The binder covers a helical surface of a Campylobacter periplasmic protein, where exposed leucine and isoleucine side chains lie among lysines and acidic residues. It is a 65-residue minibinder that presents three helices to this surface. Every structure and effect described here comes from computational prediction, and none is measured.

Target sequence: MKKIIFYLLSMISFAFADIYNEIENKVLQFVKNDESLYKDEDEFGFKIENKDEVAIFKIENYVDNEFKPHSDILNLKLSIINKKINKINPKSIAFDELRLNKLELQNEINKLQENRAKLKKDASGEYYKKISQWPIRQLSVV

Starting binder sequence: MSIDDDDIEYTAEGWARAIAALQSIVDNADDDELSDILDELYDIVHNGSPDGAVEALYYLVDELQ

The predicted pose of the binder on its target:
Amino acid sequence: MKKIIFYLLSMISFAFADIYNEIENKVLQFVKNDESLYKDEDEFGFKIENKDEVAIFKIENYVDNEFKPHSDILNLKLSIINKKINKINPKSIAFDELRLNKLELQNEINKLQENRAKLKKDASGEYYKKISQWPIRQLSVV
Amino acid sequence: MSIDDDDIEYTAEGWARAIAALQSIVDNADDDELSDILDELYDIVHNGSPDGAVEALYYLVDELQ
Repeated sequence: MKKIIFYLLSMISFAFADIYNEIENKVLQFVKNDESLYKDEDEFGFKIENKDEVAIFKIENYVDNEFKPHSDILNLKLSIINKKINKINPKSIAFDELRLNKLELQNEINKLQENRAKLKKDASGEYYKKISQWPIRQLSVV
Repeated sequence: MSIDDDDIEYTAEGWARAIAALQSIVDNADDDELSDILDELYDIVHNGSPDGAVEALYYLVDELQ
């Protein structure tokens, strides 16, 4: 009905901008503000070997954790659609409509994966940009 | 804060329990109930912030139980 069409148009445009922008903001604030990313020593005073790799690992884990609720909900939606498809006559129009909905959801899942990968790359870039501006770090890295 | 702290747990364990509970509800749902759950999950994914989606899923599970 017209309500559903209006709802989908409004929600699609709004959701993509708000959800991924929100996650992006939280990740970039983590990179800017989390002091543990920039320490040269652990809590015992020992030098952290491969500190940039450790920092990138922490950043990538933070990104994965921010996307996890969204990813889990999309996968649950996929399981529901598969359950409905298994109950319907495969020659019916309703079956074809559910298959289209499944393809759209799979595309949405793919877009989530692409956005997650892009944000990992952008956040890692922000980390390296910040350490290149750090005077002590420029002296210690070759 | 007495309002949010009293009602909702934001933990990995709480999330895992909510997802498992919703999966159990889905396993026992008829076709009309599945369609309603799909609509609610669509709203949660597309209307909320990441934190808001967690809270909304918790409310959905509570409502359906």

Mutations are always in the binder. Each design is compared with the parent sequence, the best one up to that point.

The Leu41Glu+Ser49Thr design shifts predicted binding sharply downward and is dropped. Binder Leu41, in helix 2, rests against target Ile73, Leu76 and Lys77, while loop residue Ser49 only grazes target Glu22. The variant cannot be placed reliably on the target. A carboxylate in a largely nonpolar site is the likelier cause, although the two mutations are not separated.

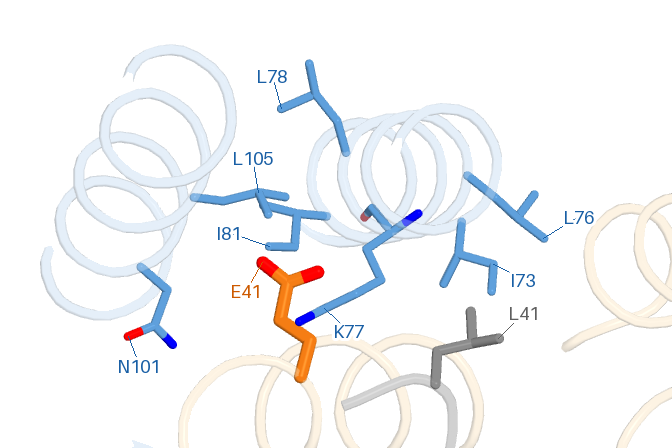
Leu41Glu, overlaid on the parent pose near target Ile73, Leu76 and Lys77, with the old side chain gray, the new one orange and target residues blue. In every panel, a dashed line is a polar contact in that particular model; the text counts only contacts that most of the models share.

The Leu38Ser variant's modelled grip is looser than the parent's. In helix 2, leucine spans target Lys77, Ile80 and Ile81, whereas serine reaches only Ile80, and binder Asp31 switches its salt bridge from target Lys84 to Lys87. The small polar side chain probably leaves nonpolar surface uncovered. Leu38 stays.

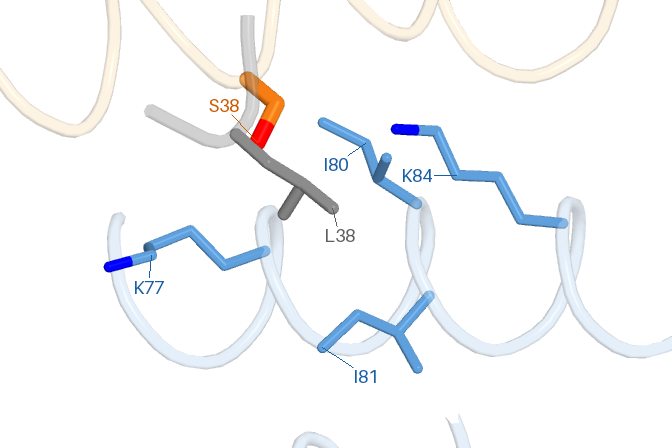
Leu38Ser with target Lys77, Ile80, Ile81 and Lys84.

For Gly48Leu, the predicted strength of binding grows, and this design becomes the parent sequence. The loop glycine brushes target Ile19, and the leucine has no persistent target contact. Elsewhere, binder Tyr10 gains target Pro69 and binder Pro50 gains target Ile19, while binder His46 loses target Ala15. The benefit may be indirect, since replacing glycine restricts the loop's flexibility.

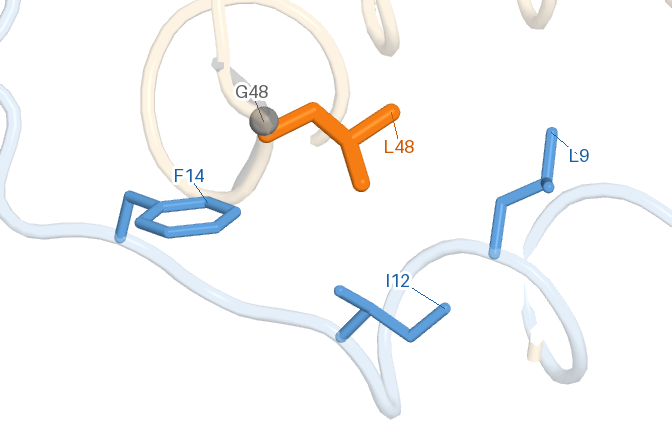
Gly48Leu near target Leu9, Ile12 and Phe14, with the old binder overlaid on the new pose.

Glu40Leu+Leu57Lys is predicted to be strongly affinity-lowering and is discarded. Glu40 in helix 2 has no lasting target contact, but Leu57 in helix 3 lies against target Ile73. No dependable binding arrangement emerges for the variant. Lysine may disrupt that nonpolar contact or the packing between binder helices, though a contribution from Glu40Leu cannot be excluded.

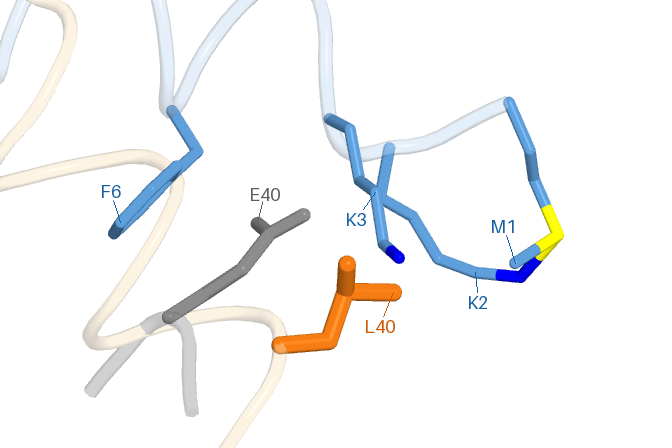
Glu40Leu, overlaid on the parent pose, with target Met1, Lys2, Lys3 and Phe6.

Val26Ile moves predicted binding upward and joins Gly48Leu in the parent sequence. In helix 1, valine contacts target Ile80 and Lys83, whereas isoleucine bridges Leu76 and Ile80. Binder Ile19 and Gln23 also gain contact with target Leu76, and Gln23 forms a hydrogen bond to target Ser79. One extra carbon, with the beta branch retained, appears to seat the helix better on this nonpolar patch.

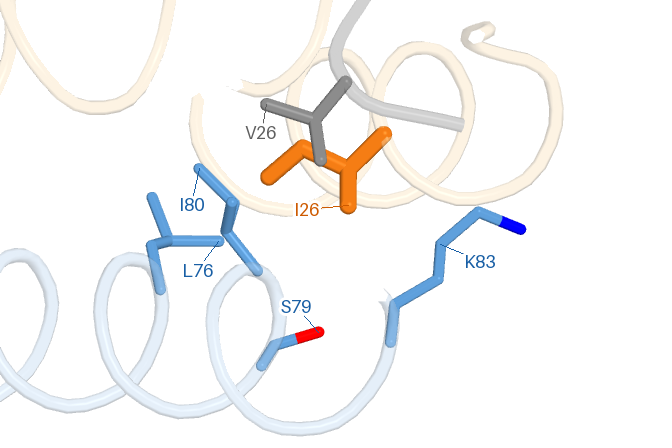
Val26Ile with target Leu76, Ser79, Ile80 and Lys83.

With Asp51Ile, the computed grip is much looser, so the parent stands. Asp51 in helix 3 forms a salt bridge with target Lys26, and isoleucine finds no regular partner. Binder Asp31, Leu41 and Val45 also lose interactions with target Lys84, Ile73 and Leu74, respectively. The charge pair seems to help position the whole binder.

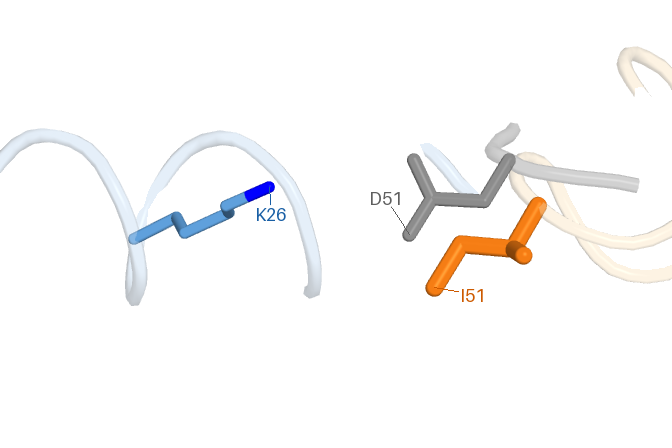
Asp51Ile with target Lys26.

For Leu41Ala, predicted binding strength shrinks greatly, and leucine is retained. The parent's helix 2 contacts with target Ile73, Leu76 and Lys77 give way to an uncertain placement of the binder. Alanine adds no charge and favors helices, so the loss of nonpolar bulk is probably damaging enough by itself.

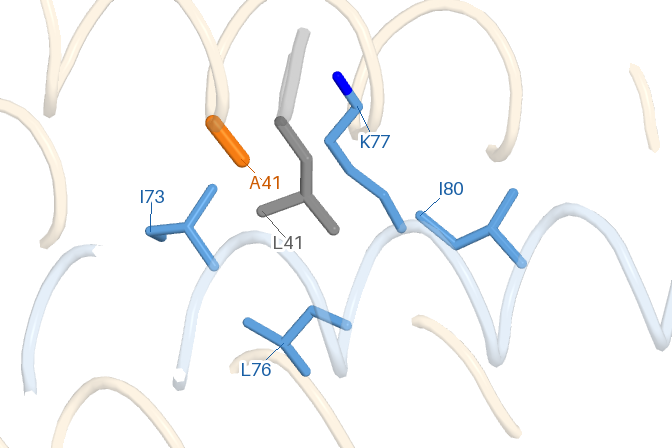
Leu41Ala with target Ile73, Leu76, Lys77 and Ile80.

Asp39Asn+Glu40Ser is computed to lower affinity substantially and is not kept. Of these helix 2 residues, only Glu40 touches the target, marginally at Tyr7, and neither replacement makes a sustained contact. Binder Pro50 loses target Ile19 and Glu22. Local contacts do not explain so large an effect, which might reflect weaker helix formation or the removal of two negative charges facing a lysine-rich target.

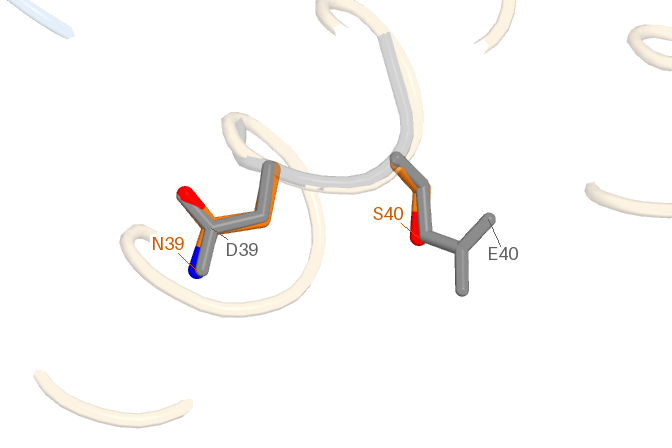
Asp39Asn+Glu40Ser, with the old binder overlaid on the new pose and no target residue near enough to draw.

Leu41Val sends predicted binding steeply downward, leaving the parent unchanged. As with alanine, no reliable complex replaces the one in which leucine meets target Ile73, Leu76 and Lys77. Valine is nonpolar but shorter and beta-branched. The substitutions at this position together suggest that it needs leucine's reach and shape as well as its hydrophobicity.

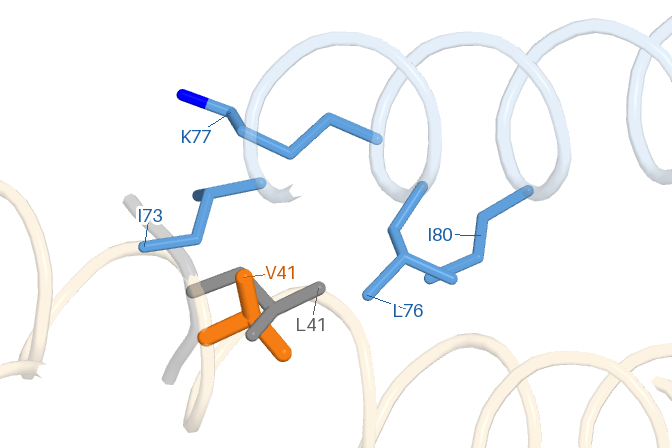
Leu41Val with target Ile73, Leu76, Lys77 and Ile80.

The Ile26Leu+Ser35Met variant is modelled to hold the target far more loosely and is set aside. In helix 1, Leu26 keeps target Ile80 and makes a backbone hydrogen bond to Lys83, but loses Leu76. In helix 2, Met35 trades serine's hydrogen bond with target Lys84 for contacts with Lys77, Ile80 and Ile81. The binder adopts a different pose, so these new contacts may come at the expense of the original fit. Either mutation could be responsible.

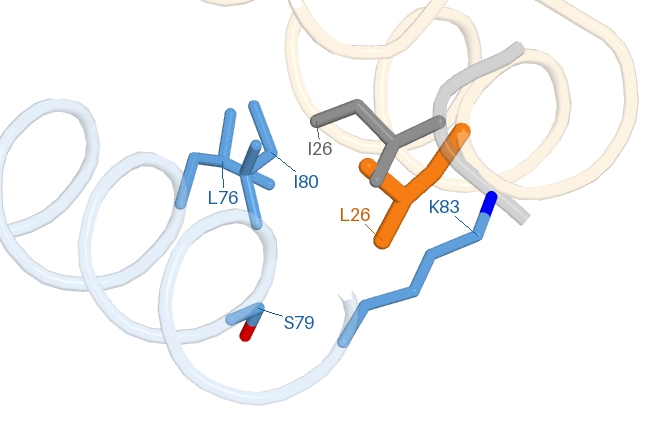
Ile26Leu with target Leu76, Ser79, Ile80 and Lys83.

For Leu34Ala, the expected strength of binding falls steeply, and Leu34 stays. This helix 2 residue lies against target Ile80, Lys83 and Lys84, and with alanine the binder's position becomes uncertain. Lysine has a long hydrocarbon stem beneath its charge, and leucine probably covers these stems and Ile80 in a way that a methyl group cannot.

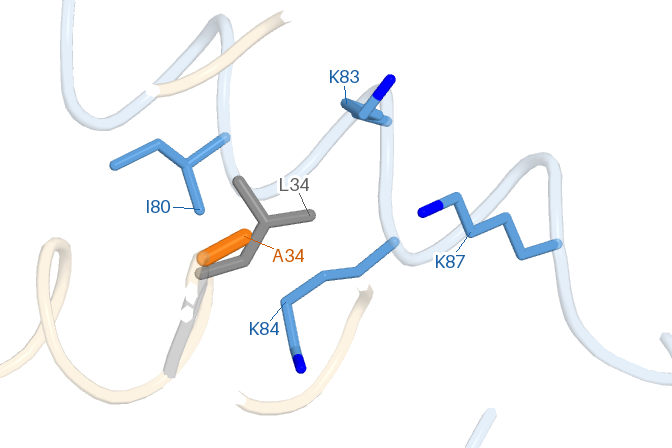
Leu34Ala, overlaid on the parent pose, with target Ile80, Lys83, Lys84 and Lys87.

Leu22Ile+Asp27Ser, both in helix 1, is predicted to reduce affinity greatly and is dropped. Residue 22 still contacts target Leu76, but the backbone hydrogen bond between Asp27 and target Lys83 dwindles to a slight touch with serine. The pose shifts, binder Gln23 loses its hydrogen bond to target Ser79, and binder Pro50 leaves target Ile19 and Glu22. This design alone cannot apportion the loss between its mutations.

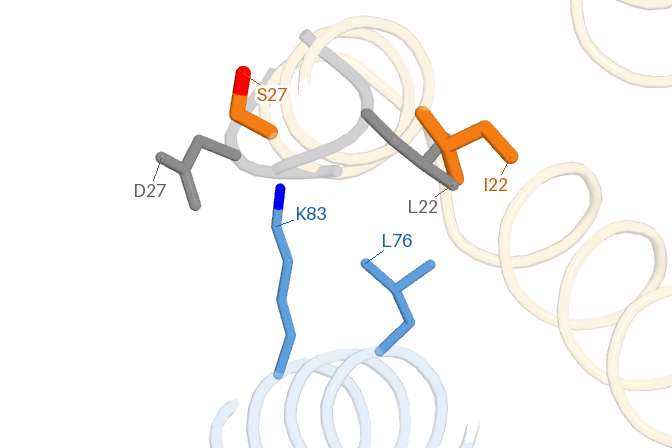
Leu22Ile+Asp27Ser with target Leu76 and Lys83.

Asp27Ala+Tyr42Ala takes predicted binding far below that of the parent, which is retained. Ala27 in helix 1 preserves the backbone hydrogen bond to target Lys83, and Ala42 in helix 2 skims target Lys77 as tyrosine does. However, binder Gln23 loses target Leu76 and Ser79, and binder His46 loses its hydrogen bond to target Glu108. Removing a negative charge near Lys83 may matter, but the contacts at the mutated sites offer no explanation.

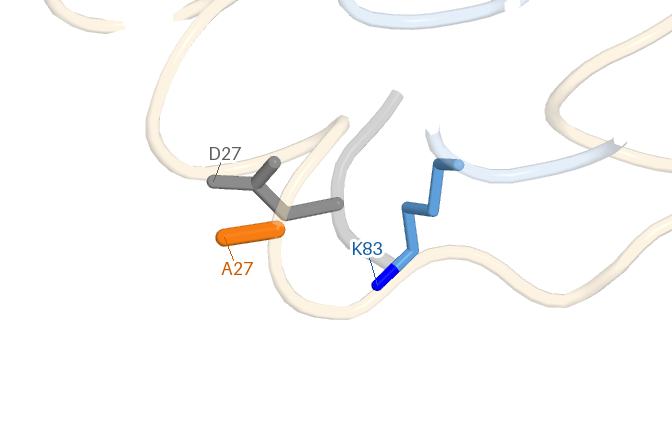
Asp27Ala with target Lys83.

The Ala16Asp+Ser35Asp variant's predicted grip is about as tight as before, and the parent is kept. Ala16 in helix 1 has no stable target contact, while aspartate pairs with target Lys68 but also approaches the like-charged Asp72. In helix 2, Asp35 turns serine's hydrogen bond with target Lys84 into a salt bridge, but binder Asp31 loses both its salt bridge and its backbone hydrogen bond to that lysine. Binder Ala29 adds a backbone hydrogen bond to target Lys83. Gains and losses appear to cancel.

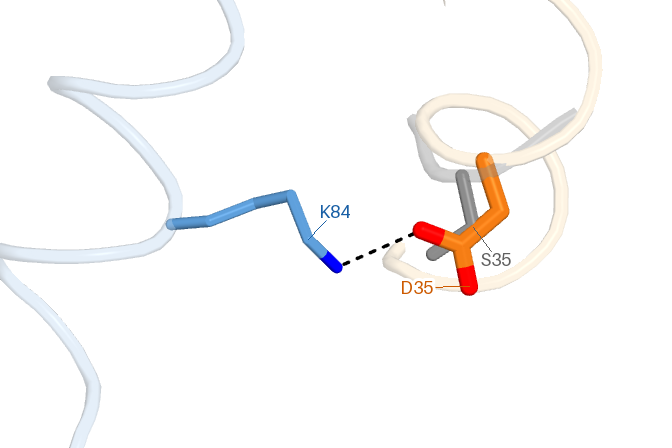
Ser35Asp with target Lys84.

For Gly52Glu+Val54Pro, both in helix 3, modelled binding strength declines, and neither mutation is adopted. Position 52 has no consistent target contact in either form, whereas proline forfeits the contact of Val54 with target Pro69. That loss, perhaps with distortion of the helix by proline, is a plausible cause, although Gly52Glu is not tested separately.

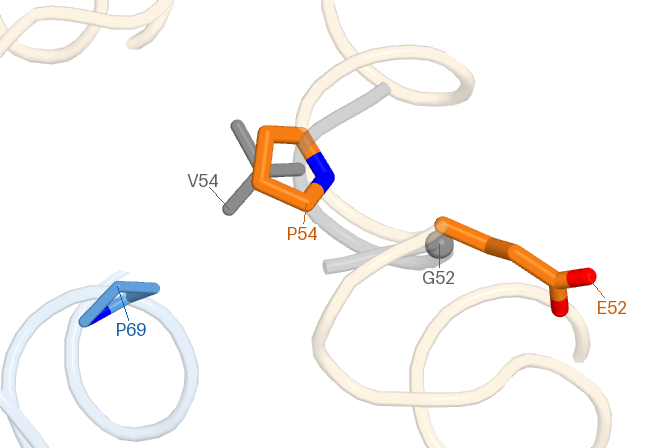
Gly52Glu+Val54Pro with target Pro69.

Leu22Ile alone is predicted to be strongly affinity-lowering, so leucine remains. Both side chains contact target Leu76 from helix 1, yet binder Leu38, Val45 and His46 lose their respective interactions with target Ile81, Leu74 and Glu108. A beta branch here may alter how helix 1 sits against helix 2. This mutation could therefore account for the earlier Leu22Ile+Asp27Ser result without any contribution from serine.

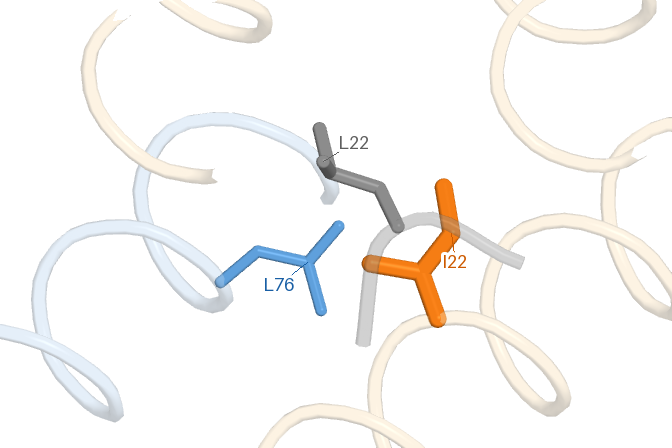
Leu22Ile with target Leu76.

Trp15Val+Ile44Trp drives computed binding sharply downward and is discarded. Trp15 in helix 1 covers target Pro69, Asp72 and Ile73 and hydrogen-bonds to Asp72, while Ile44 in helix 2 only brushes target Ile73. The variant has no well-defined place on the target. Valine offers neither the broad ring nor its hydrogen bond donor, and tryptophan at 44 may crowd the interface, so both mutations could contribute.

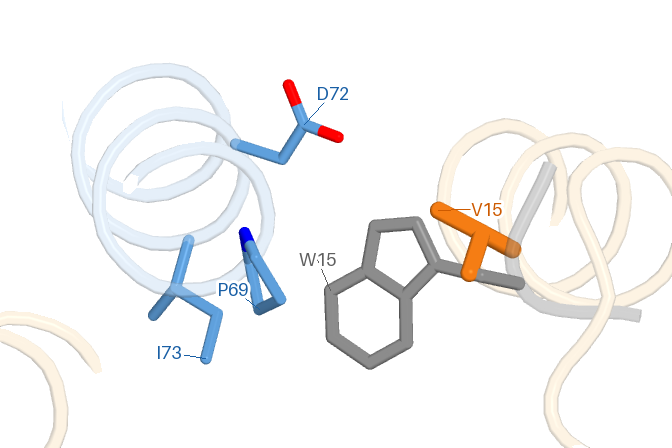
Trp15Val, overlaid on the parent pose, with target Pro69, Asp72 and Ile73.

The Tyr42Ser+Ser49Pro variant's predicted grip is tighter, and both mutations enter the parent sequence. In helix 2, Ser42 hydrogen-bonds to target Lys77, which tyrosine scarcely reaches. In the loop, Pro49 settles against target Glu22, which serine only grazes. Binder Leu48 gains a backbone hydrogen bond to target His70, and binder Pro50 moves from target Ile19 and Glu22 to Ile23 and His70. A stiffer loop and a new polar contact may both help, but their effects are not separated.

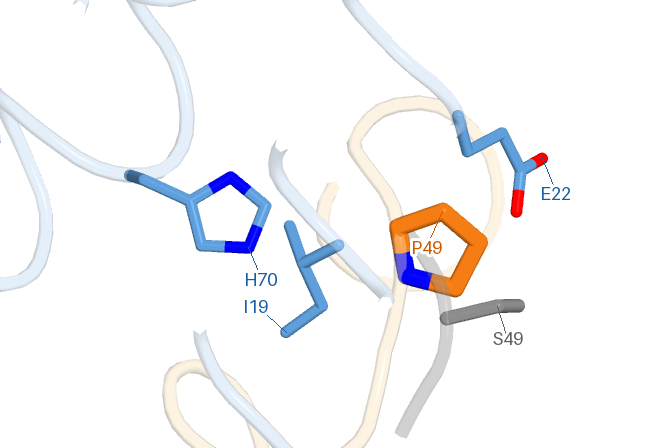
Ser49Pro with target Ile19, Glu22 and His70.

The best design overall carries Val26Ile+Tyr42Ser+Gly48Leu+Ser49Pro. It is predicted to bind far better than the starting sequence, and its interface is modelled with confidence.

Final binder sequence: MSIDDDDIEYTAEGWARAIAALQSIIDNADDDELSDILDELSDIVHNLPPDGAVEALYYLVDELQ

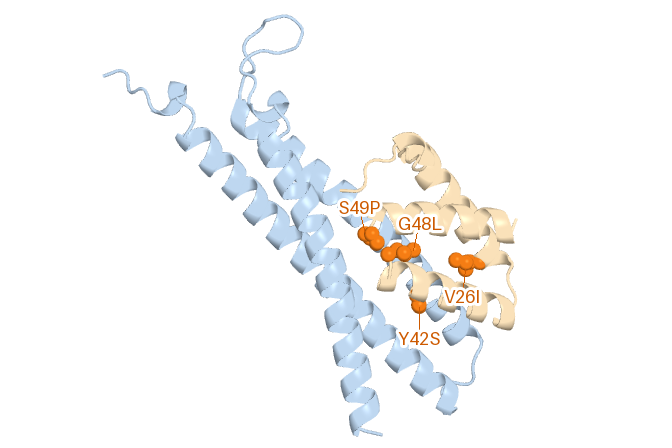
The whole final complex, with the target pale blue, the binder pale orange and the side chains that differ from the start as orange spheres.

The predictions favor a binder that covers target Ile73, Leu76, Ile80 and Ile81, and the neighboring lysine stems, with closely fitted nonpolar side chains. Single mutations support leucine at binder positions 22, 34, 38 and 41, and isoleucine at 26. Paired mutations suggest, less firmly, keeping Trp15 against target Pro69, Asp72 and Ile73, and Val54 against target Pro69.

Around this core, the predictions favor an acidic residue at binder position 51 opposite target Lys26. The best design also pairs Asp31 and Ser35 with target Lys84, Gln23 with target Ser79, and His46 with target Glu108. It benefits from leucine in place of glycine at loop position 48, and from the combination of Ser42, facing target Lys77, with Pro49.

The changes to avoid, on these predictions, are shortening the core leucines, putting polar or charged groups in their place, and introducing a beta branch at binder position 22 or 41. Removing acidic residues also warrants caution, even where they make little direct contact, while an added salt bridge may bring no net gain if it displaces an existing one.